Interviewer: The target is a bacterial nucleotidyltransferase, possibly a single domain of it.

Target sequence: MVAHPGSARAARTARRLSPPRPALVEAHADGTPRRINRQGVGIVREEWRVVDRWWTEEPVHRRYFDVVLETGENAVVYRDDDAGSWFTQRA

Starting minibinder sequence: GLMRDLLRVRRRFLRTGDIDRTLAELERLAEKYPFMVVVQAVRDPETDGWLVVVEVRDRRGNRTFIRVLKPDPNVERDIKPSSARDYRRSR

The predicted pose of the binder on its target:
């Protein structure tokens, strides 16, 4: 990282997440997850969307959910809005 | 529209490598598009590339994160929600 004294002070370093794994998700009518791999979702803490590779012919559109499962575990899951498939990632 | 303007910003960065100019251009776009704000600008020390993300909010407050720059096309980086205040504080 090259930082100039009169420029951006320090951008936080990007941190890689675990590779996504396919997930079996049952969703409510509004698209929020109800069960993930047969585990019930207790709380949906946050929801957001991501747009990536929009400058290409294979753009990414994902809808993410940060949840607490009924087991107490934290999980991040997303739906690939183009393919309709779901994936989970460990935080 | 916004995506065309973001493409122009992206392409200029790819030609020049000038991150400070890129962030200044994005700040000007945030004046043109008040629903958009820069929320992340981090350098990846492994690739010496940049992850730059803008947040777009719709009228209901739903958040979409658009990855404007990625450090490496093979790197999966998920953006957790952050605020413009957090980004400004880290600059």
């Amino acid at each position: 990282m090259v930082a100039h004294p009169g420029s951006a002070r320090a951008a936080r370093t990007a941190r890689r997440l675990s590779p996504p794994r396919p997930a079996l998700v049952e969703a409510h009518a509004d698209g929020t997850p109800r069960r993930i791999n047969r585990q019930g979702v207790g709380i949906v803490r946050e929801e957001w969307r991501v747009v990536d590779r929009w400058w290409t012919e294979e753009p990414v559109h994902r809808r993410y959910f940060d949840v607490v499962l009924e087991t107490g575990e934290n999980a991040v899951v997303y739906r690939d809005d183009d393919a309709g498939s779901w994936f989970t990632q460990r935080a | 529209g916004l995506m065309r303007d973001l493409l122009r910003v992206r392409r200029r960065f790819l030609r020049t490598g000038d991150i400070d100019r890129t962030l200044a251009e994005l700040e000007r776009l945030a004046e043109k598009y008040p629903f958009m704000v820069v929320v992340q600008a981090v350098r990846d020390p492994e690739t010496d590339g940049w992850l730059v993300v803008v947040e777009v909010r719709d009228r209901r407050g739903n958040r979409t994160f658009i990855r404007v720059l990625k450090p490496d096309p093979n790197v999966e980086r998920d953006i957790k929600p952050s605020s413009a205040r957090d980004y400004r504080r880290s600059r």

All structures and binding effects here are computed, not measured. How does the binder fare with A41R and E76K?

Designer: That mutant ranks far lower than the start, which remains the template. Binder A41 only grazes target A11 and R12, while binder E76 forms a salt bridge with target R62. The mutant has no reliable pose. Both changes put positive charge near target arginines, so repulsion is plausible.

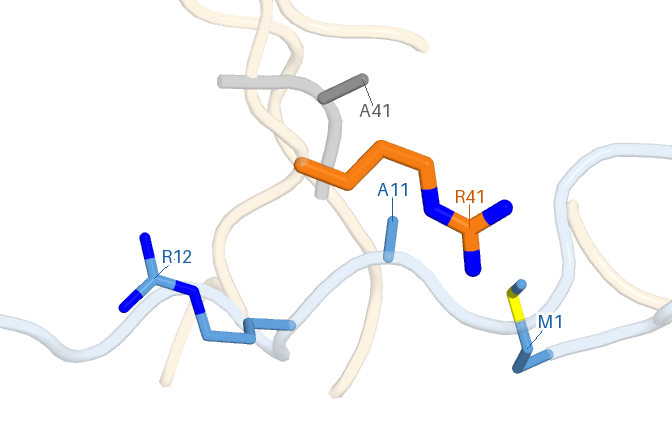
A41R overlaid on the template's pose near target A11 and R12, with the old side chain gray, the new one orange and target residues blue. Here and below, any dashes link polar atoms that lie close in one sampled model; the description keeps to bonds found in a majority of the models.

Interviewer: What about A41L, P45V and I79K?

Designer: By the model, this is far less likely to bind. In the template, binder P45 rests on target T13, and the backbone of binder I79 hydrogen-bonds to target W48. The mutant cannot be placed with confidence, leaving the cause unclear.

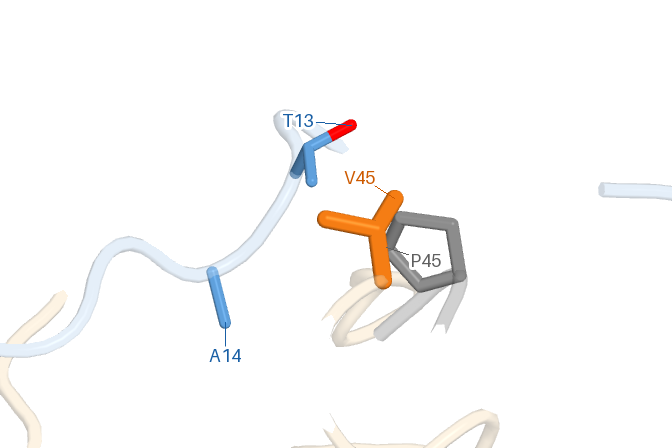
P45V overlaid on the template's pose, with target T13 and A14.

Interviewer: And V37E with V75A?

Designer: It ranks about level, so the template stays. Binder position 37 has no stable contact either way, and V75A removes only a glancing touch on target R16. The pose shifts, separating binder D44 from target R16 but bringing binder I79 onto target A14.

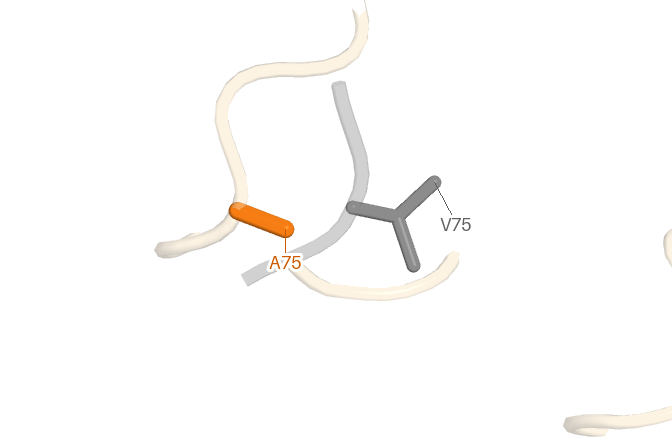
V75A, with the old binder overlaid on the new pose and no target residue close enough to draw.

Interviewer: What do M3R and R91T do?

Designer: They are expected to hurt greatly. Binder M3, in the first helix, lies against target W54; arginine loses that contact, and the binder docks differently. R91T gives up only faint contacts. Lost hydrophobic packing is a likely cause, though neither change is isolated.

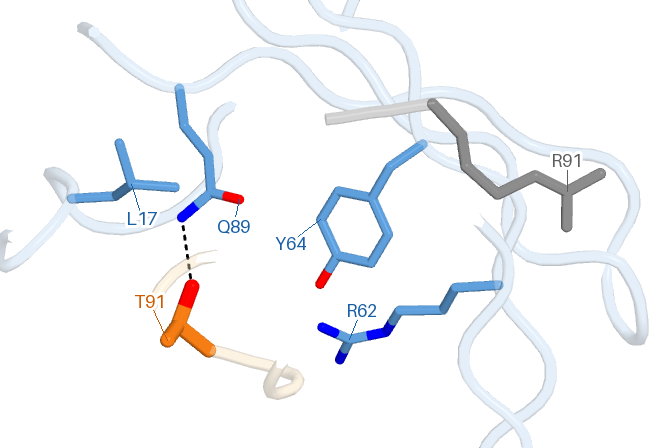
R91T, with the old binder overlaid on the new pose near target L17, R62, Y64 and Q89.

Interviewer: How about F65V and E76P?

Designer: The mutant is inferior by the score. Binder V65 keeps the backbone hydrogen bonds to target R49 and V51 but loses phenylalanine's packing on target W48. Binder P76 cannot form the salt bridge to target R62. Strand pairing alone seems not to make up for these side chains.

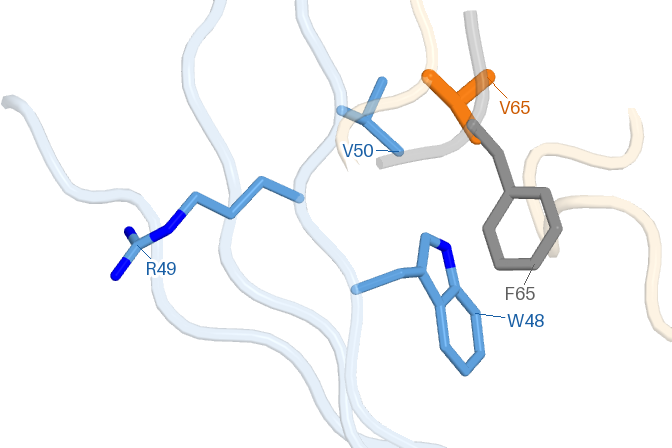
F65V beside target W48, R49 and V50.

Interviewer: And R63I with E76Y?

Designer: That is expected to be a much weaker binder. In the template, binder R63 hydrogen-bonds to the backbone of target E47 and R49, and binder E76 pairs with target R62. Removing both charged side chains may unseat the binder, but there is no dependable pose to inspect.

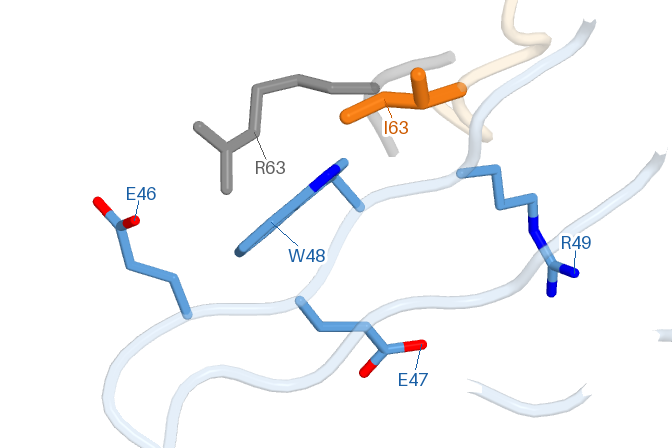
R63I overlaid on the template's pose, along target E46 to R49.

Interviewer: What happens with T47W and P81Y?

Designer: The ranking hardly moves, and neither is kept. Binder position 47 loses a marginal contact with target R16. Binder P81 sits against target W48, whereas tyrosine only brushes target L17 and A91 in a shifted pose. The proline's packing appears dispensable here.

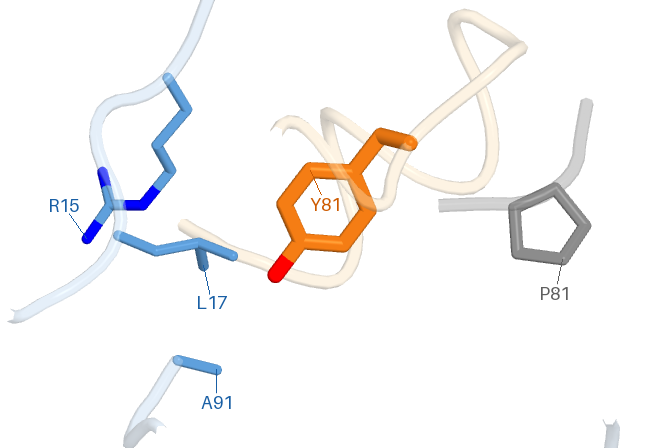
P81Y, with the old binder overlaid on the new pose near target R15, L17 and A91.

Interviewer: What about F65H and I79M?

Designer: They rank far lower, with no trustworthy pose. Both original binder residues engage target W48, F65 through packing and I79 through its backbone. Histidine is smaller and more polar than phenylalanine and may suit the tryptophan less, although I79M could also contribute.

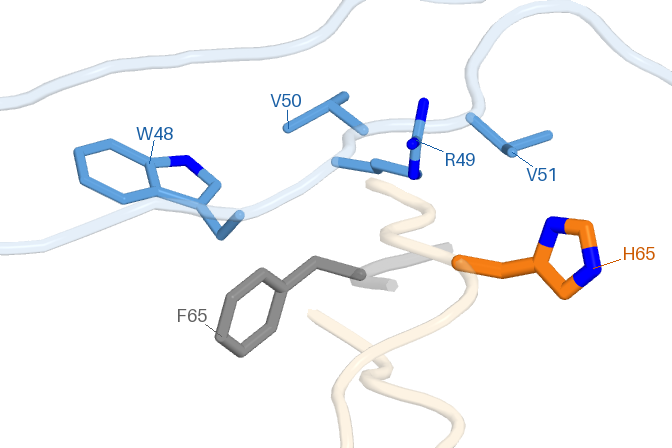
F65H overlaid on the template's pose, along target W48 to V51.

Interviewer: And R10T with R91Y?

Designer: Binding becomes much less likely, by the model. Binder R10 lies against target W55, and arginine's long, flat-tipped, positive side chain suits an aromatic ring. Threonine may be too short, but the pose is unresolved and R91Y's share unknown.

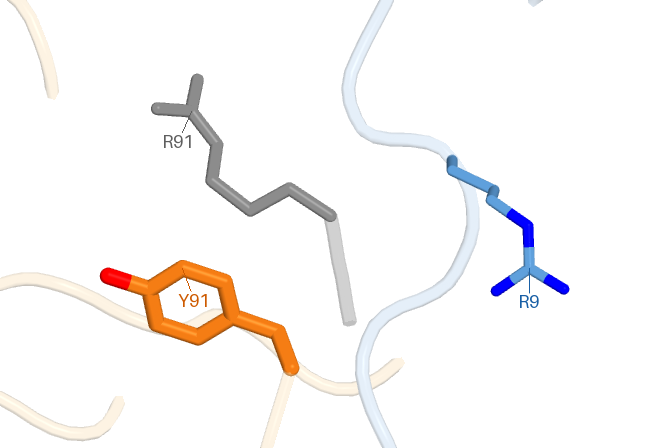
R91Y overlaid on the template's pose, near target R9.

Interviewer: How do R67P and R77E fare?

Designer: This mutant ranks higher and becomes the template. Binder P67 loses a backbone hydrogen bond to target V51 and the salt bridge to target D52, yet still packs against D52 and bonds to target W54. R77E gives up packing on target A14 and R16 but removes a positive charge beside that arginine. Reduced repulsion or a stiffer backbone might explain the gain.

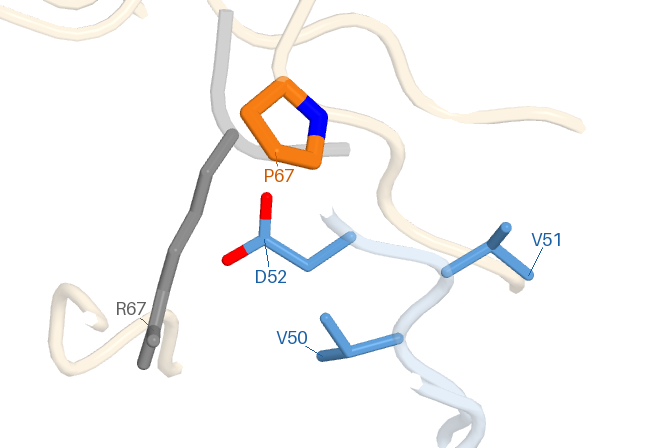
R67P beside target V50, V51 and D52.

Interviewer: What about R10L, D78E and D86E?

Designer: The mutant is far inferior by the score. Binder R10 now touches both target W54 and W55, while leucine reaches only W54. Binder E78 loses aspartate's hydrogen bond to target Q89, and binder E86 merely skims target R12. Binder M3 and L6 also leave target W54, so disturbed helix packing may matter, despite new contacts from binder R11 and L14.

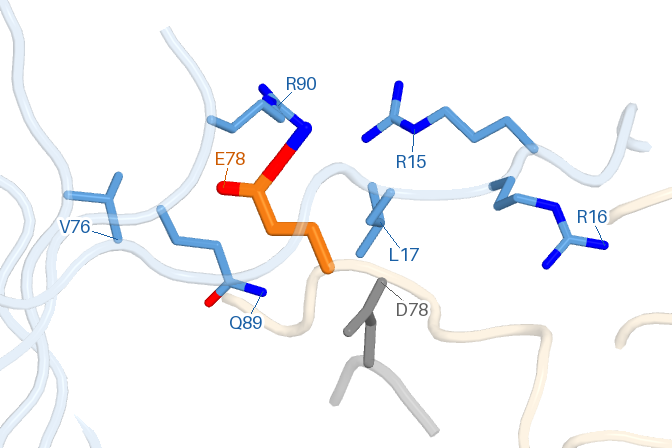
D78E near target R15, L17 and Q89.

Interviewer: And L6S, E46I and D78L?

Designer: They are expected to make little difference and are not carried forward. Binder S6 still touches target W54, and binder position 46 stays peripheral. Binder L78 trades the bond to target Q89 for packing on target L17, Y64 and V76. That gain may be offset as binder P67 and K70 lose contacts around target D52 to W55.

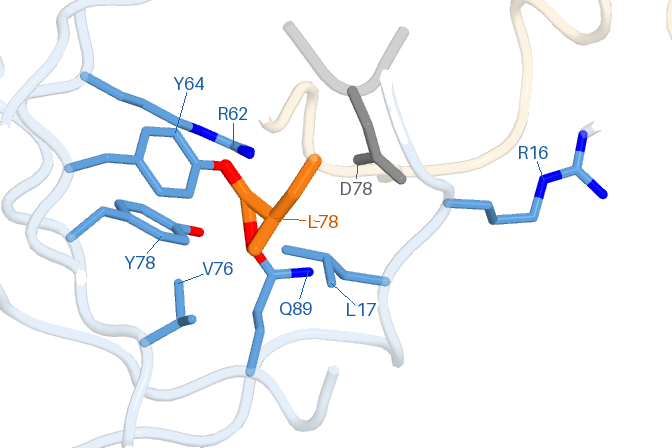
D78L among target L17, Y64, V76 and Q89.

Interviewer: What comes of D78H with S83D?

Designer: It is expected to be a stronger binder and is the new template. Binder H78 packs against target L17 and Q89 in place of the hydrogen bond. Binder S83 has no lasting contact, but aspartate forms a salt bridge with target R15. Either change could supply the benefit.

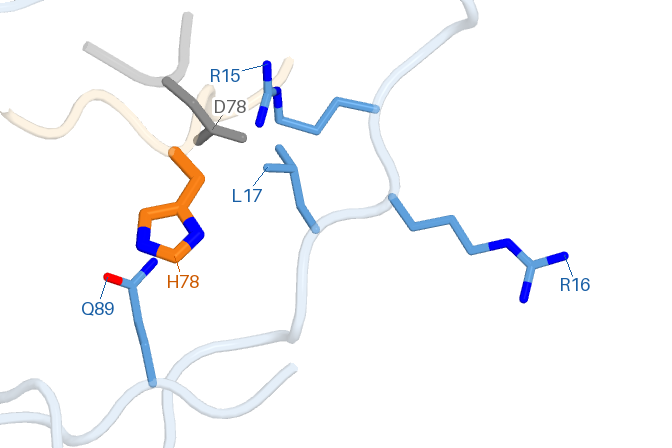
D78H near target R15, L17 and Q89.

Interviewer: How about R43V and I79T?

Designer: Together they are expected to hurt. Binder R43 packs against target A11, whereas valine just grazes target R12. Binder T79 keeps the backbone bond to target W48, but its packing moves from target V50 to Y64. The smaller side chains may fill the interface less well.

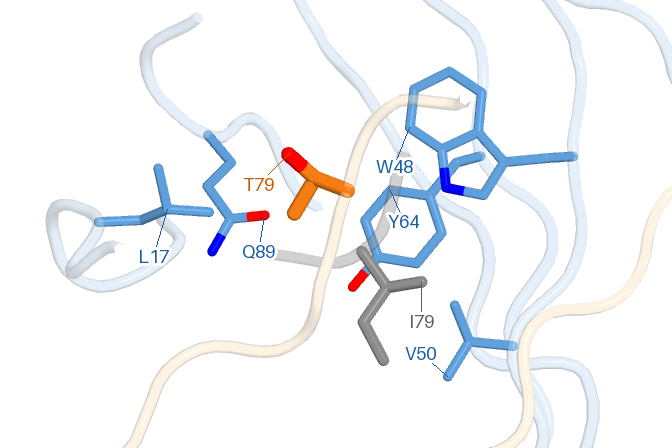
I79T near target W48, V50 and Y64.

Interviewer: And T64W with Y87D?

Designer: That ranks lower. Binder W64 lies on target R49 and V51 just as threonine does, so its bulk finds no new partner. Y87D removes a hydrogen bond and packing with target R9, and binder I79 leaves target V50. These losses may outweigh new loop contacts with target R62 and Y64.

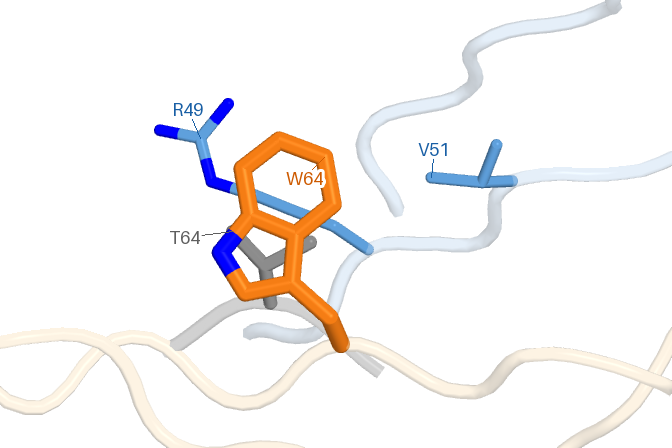
T64W beside target R49 and V51.

Interviewer: What do E77Y, H78D and K80S do?

Designer: The mutant is superior by the score, and all three enter the template. Binder Y77 exchanges a salt bridge with target R12 for packing on target A14 and R16. Binder D78 still touches target L17 and adds both a backbone hydrogen bond and a salt bridge to target R15. Binder S80 stays against target W48 without lysine's charge near target R15. The loop probably complements this arginine-rich stretch better, and aspartate's return suggests that the preference at binder position 78 depends on its neighbours.

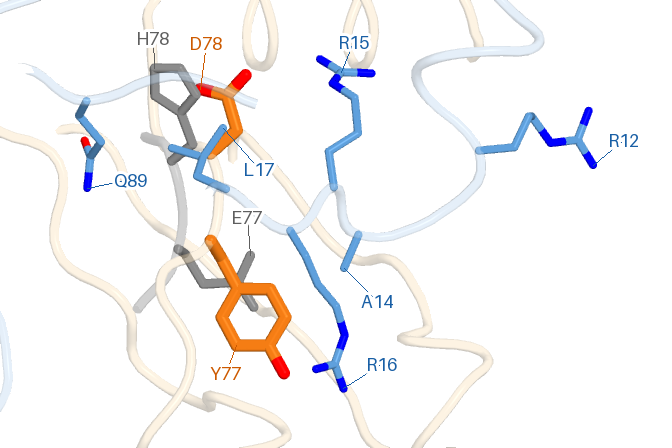
H78D and E77Y along target A14, R15, R16 and L17.

Interviewer: What about L7V and E46K?

Designer: Binding is about as likely, by the model, so the template stands. Binder V7 keeps target W54 but loses W55. Binder K46 still lies against target R16, without glutamate's salt bridge. The contacts do not explain why these losses cost so little.

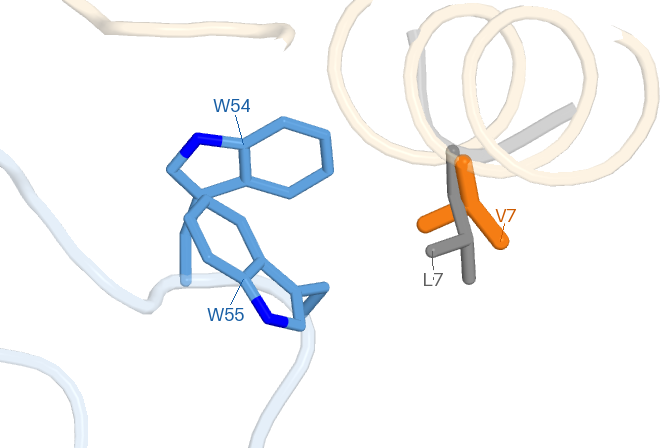
L7V beside target W54 and W55.

Interviewer: And L7Y with V42E?

Designer: It is roughly equal by the score and is not adopted. Like leucine, binder Y7 touches target W54 and W55. Binder E42 retains valine's packing along target R12 to A14 and adds a salt bridge to R12, with no evident net benefit. An exposed charge pair may barely repay the water it displaces.

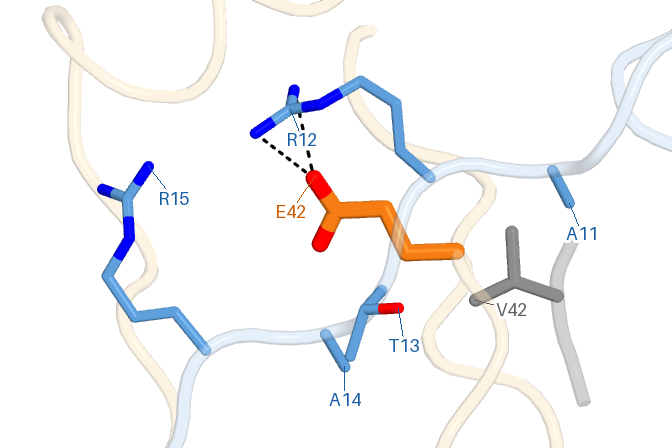
V42E beside target R12, T13 and A14.

Interviewer: How do R63M, I66N and D86N fare?

Designer: A weaker binder is expected. Binder M63 keeps the backbone pairing with target R49 and touches target W48, but loses the salt bridge to target E46 and the hydrogen bond to target E47. I66N sets a polar amide against target W54, and D86N removes a salt bridge to target R15. Any of these could contribute.

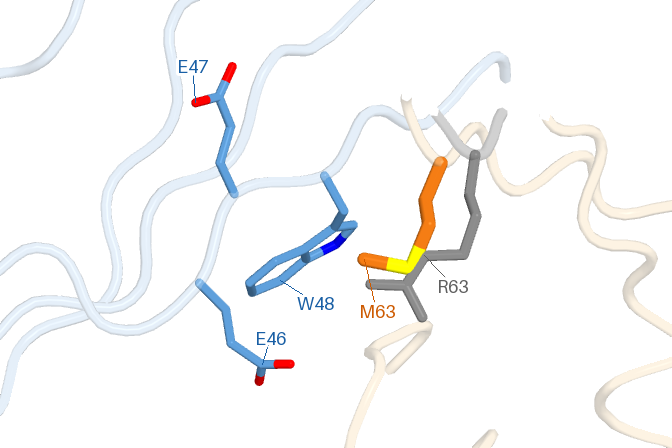
R63M beside target E46, E47 and W48.

Interviewer: Which design is best overall?

Designer: The template carrying R67P, R77Y, K80S and S83D, with position 78 back at aspartate. It ranks far higher than the start, and its interface is predicted with confidence.

Its sequence: GLMRDLLRVRRRFLRTGDIDRTLAELERLAEKYPFMVVVQAVRDPETDGWLVVVEVRDRRGNRTFIPVLKPDPNVEYDISPSDARDYRRSR

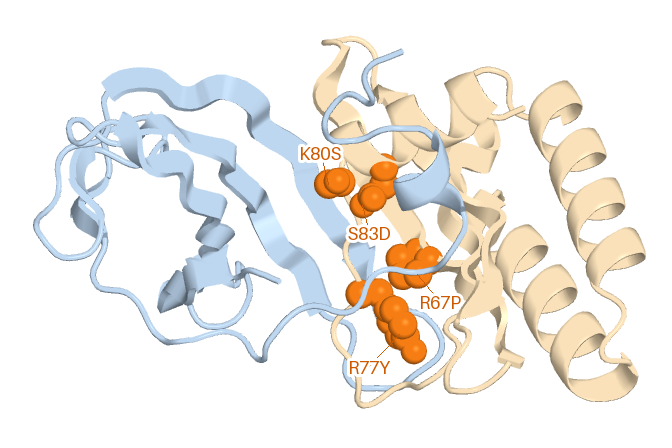
The whole final complex, with the target pale blue, the binder pale orange and side chains that differ from the start as orange spheres.

Interviewer: What does this target want from a binder?

Designer: The predictions favor a binder strand whose backbone pairs with target R49 and V51, with binder R63 reaching target E46 and binder F65 covering target W48. Target W54 and W55 call for hydrophobic or long side chains, supplied by binder M3, I66 and R10. Binder positions 6 and 7 appear more tolerant, and proline fits at 67.

Around target R15 and R16, the predictions favor acidic residues and packing: binder D78, D83 and D86 pair with target R15, while binder Y77 lies on target R16. Binder E76 pairs with target R62, and the backbone of binder I79 holds target W48.

They disfavor mutants that remove binder E76, R63 or I79, or strip binder M3, R10 or F65 from the target's tryptophans, and they lean against positive charge at binder positions 77 and 80. Because every mutant combines changes, these preferences are firmer for groups of residues than for any one alone.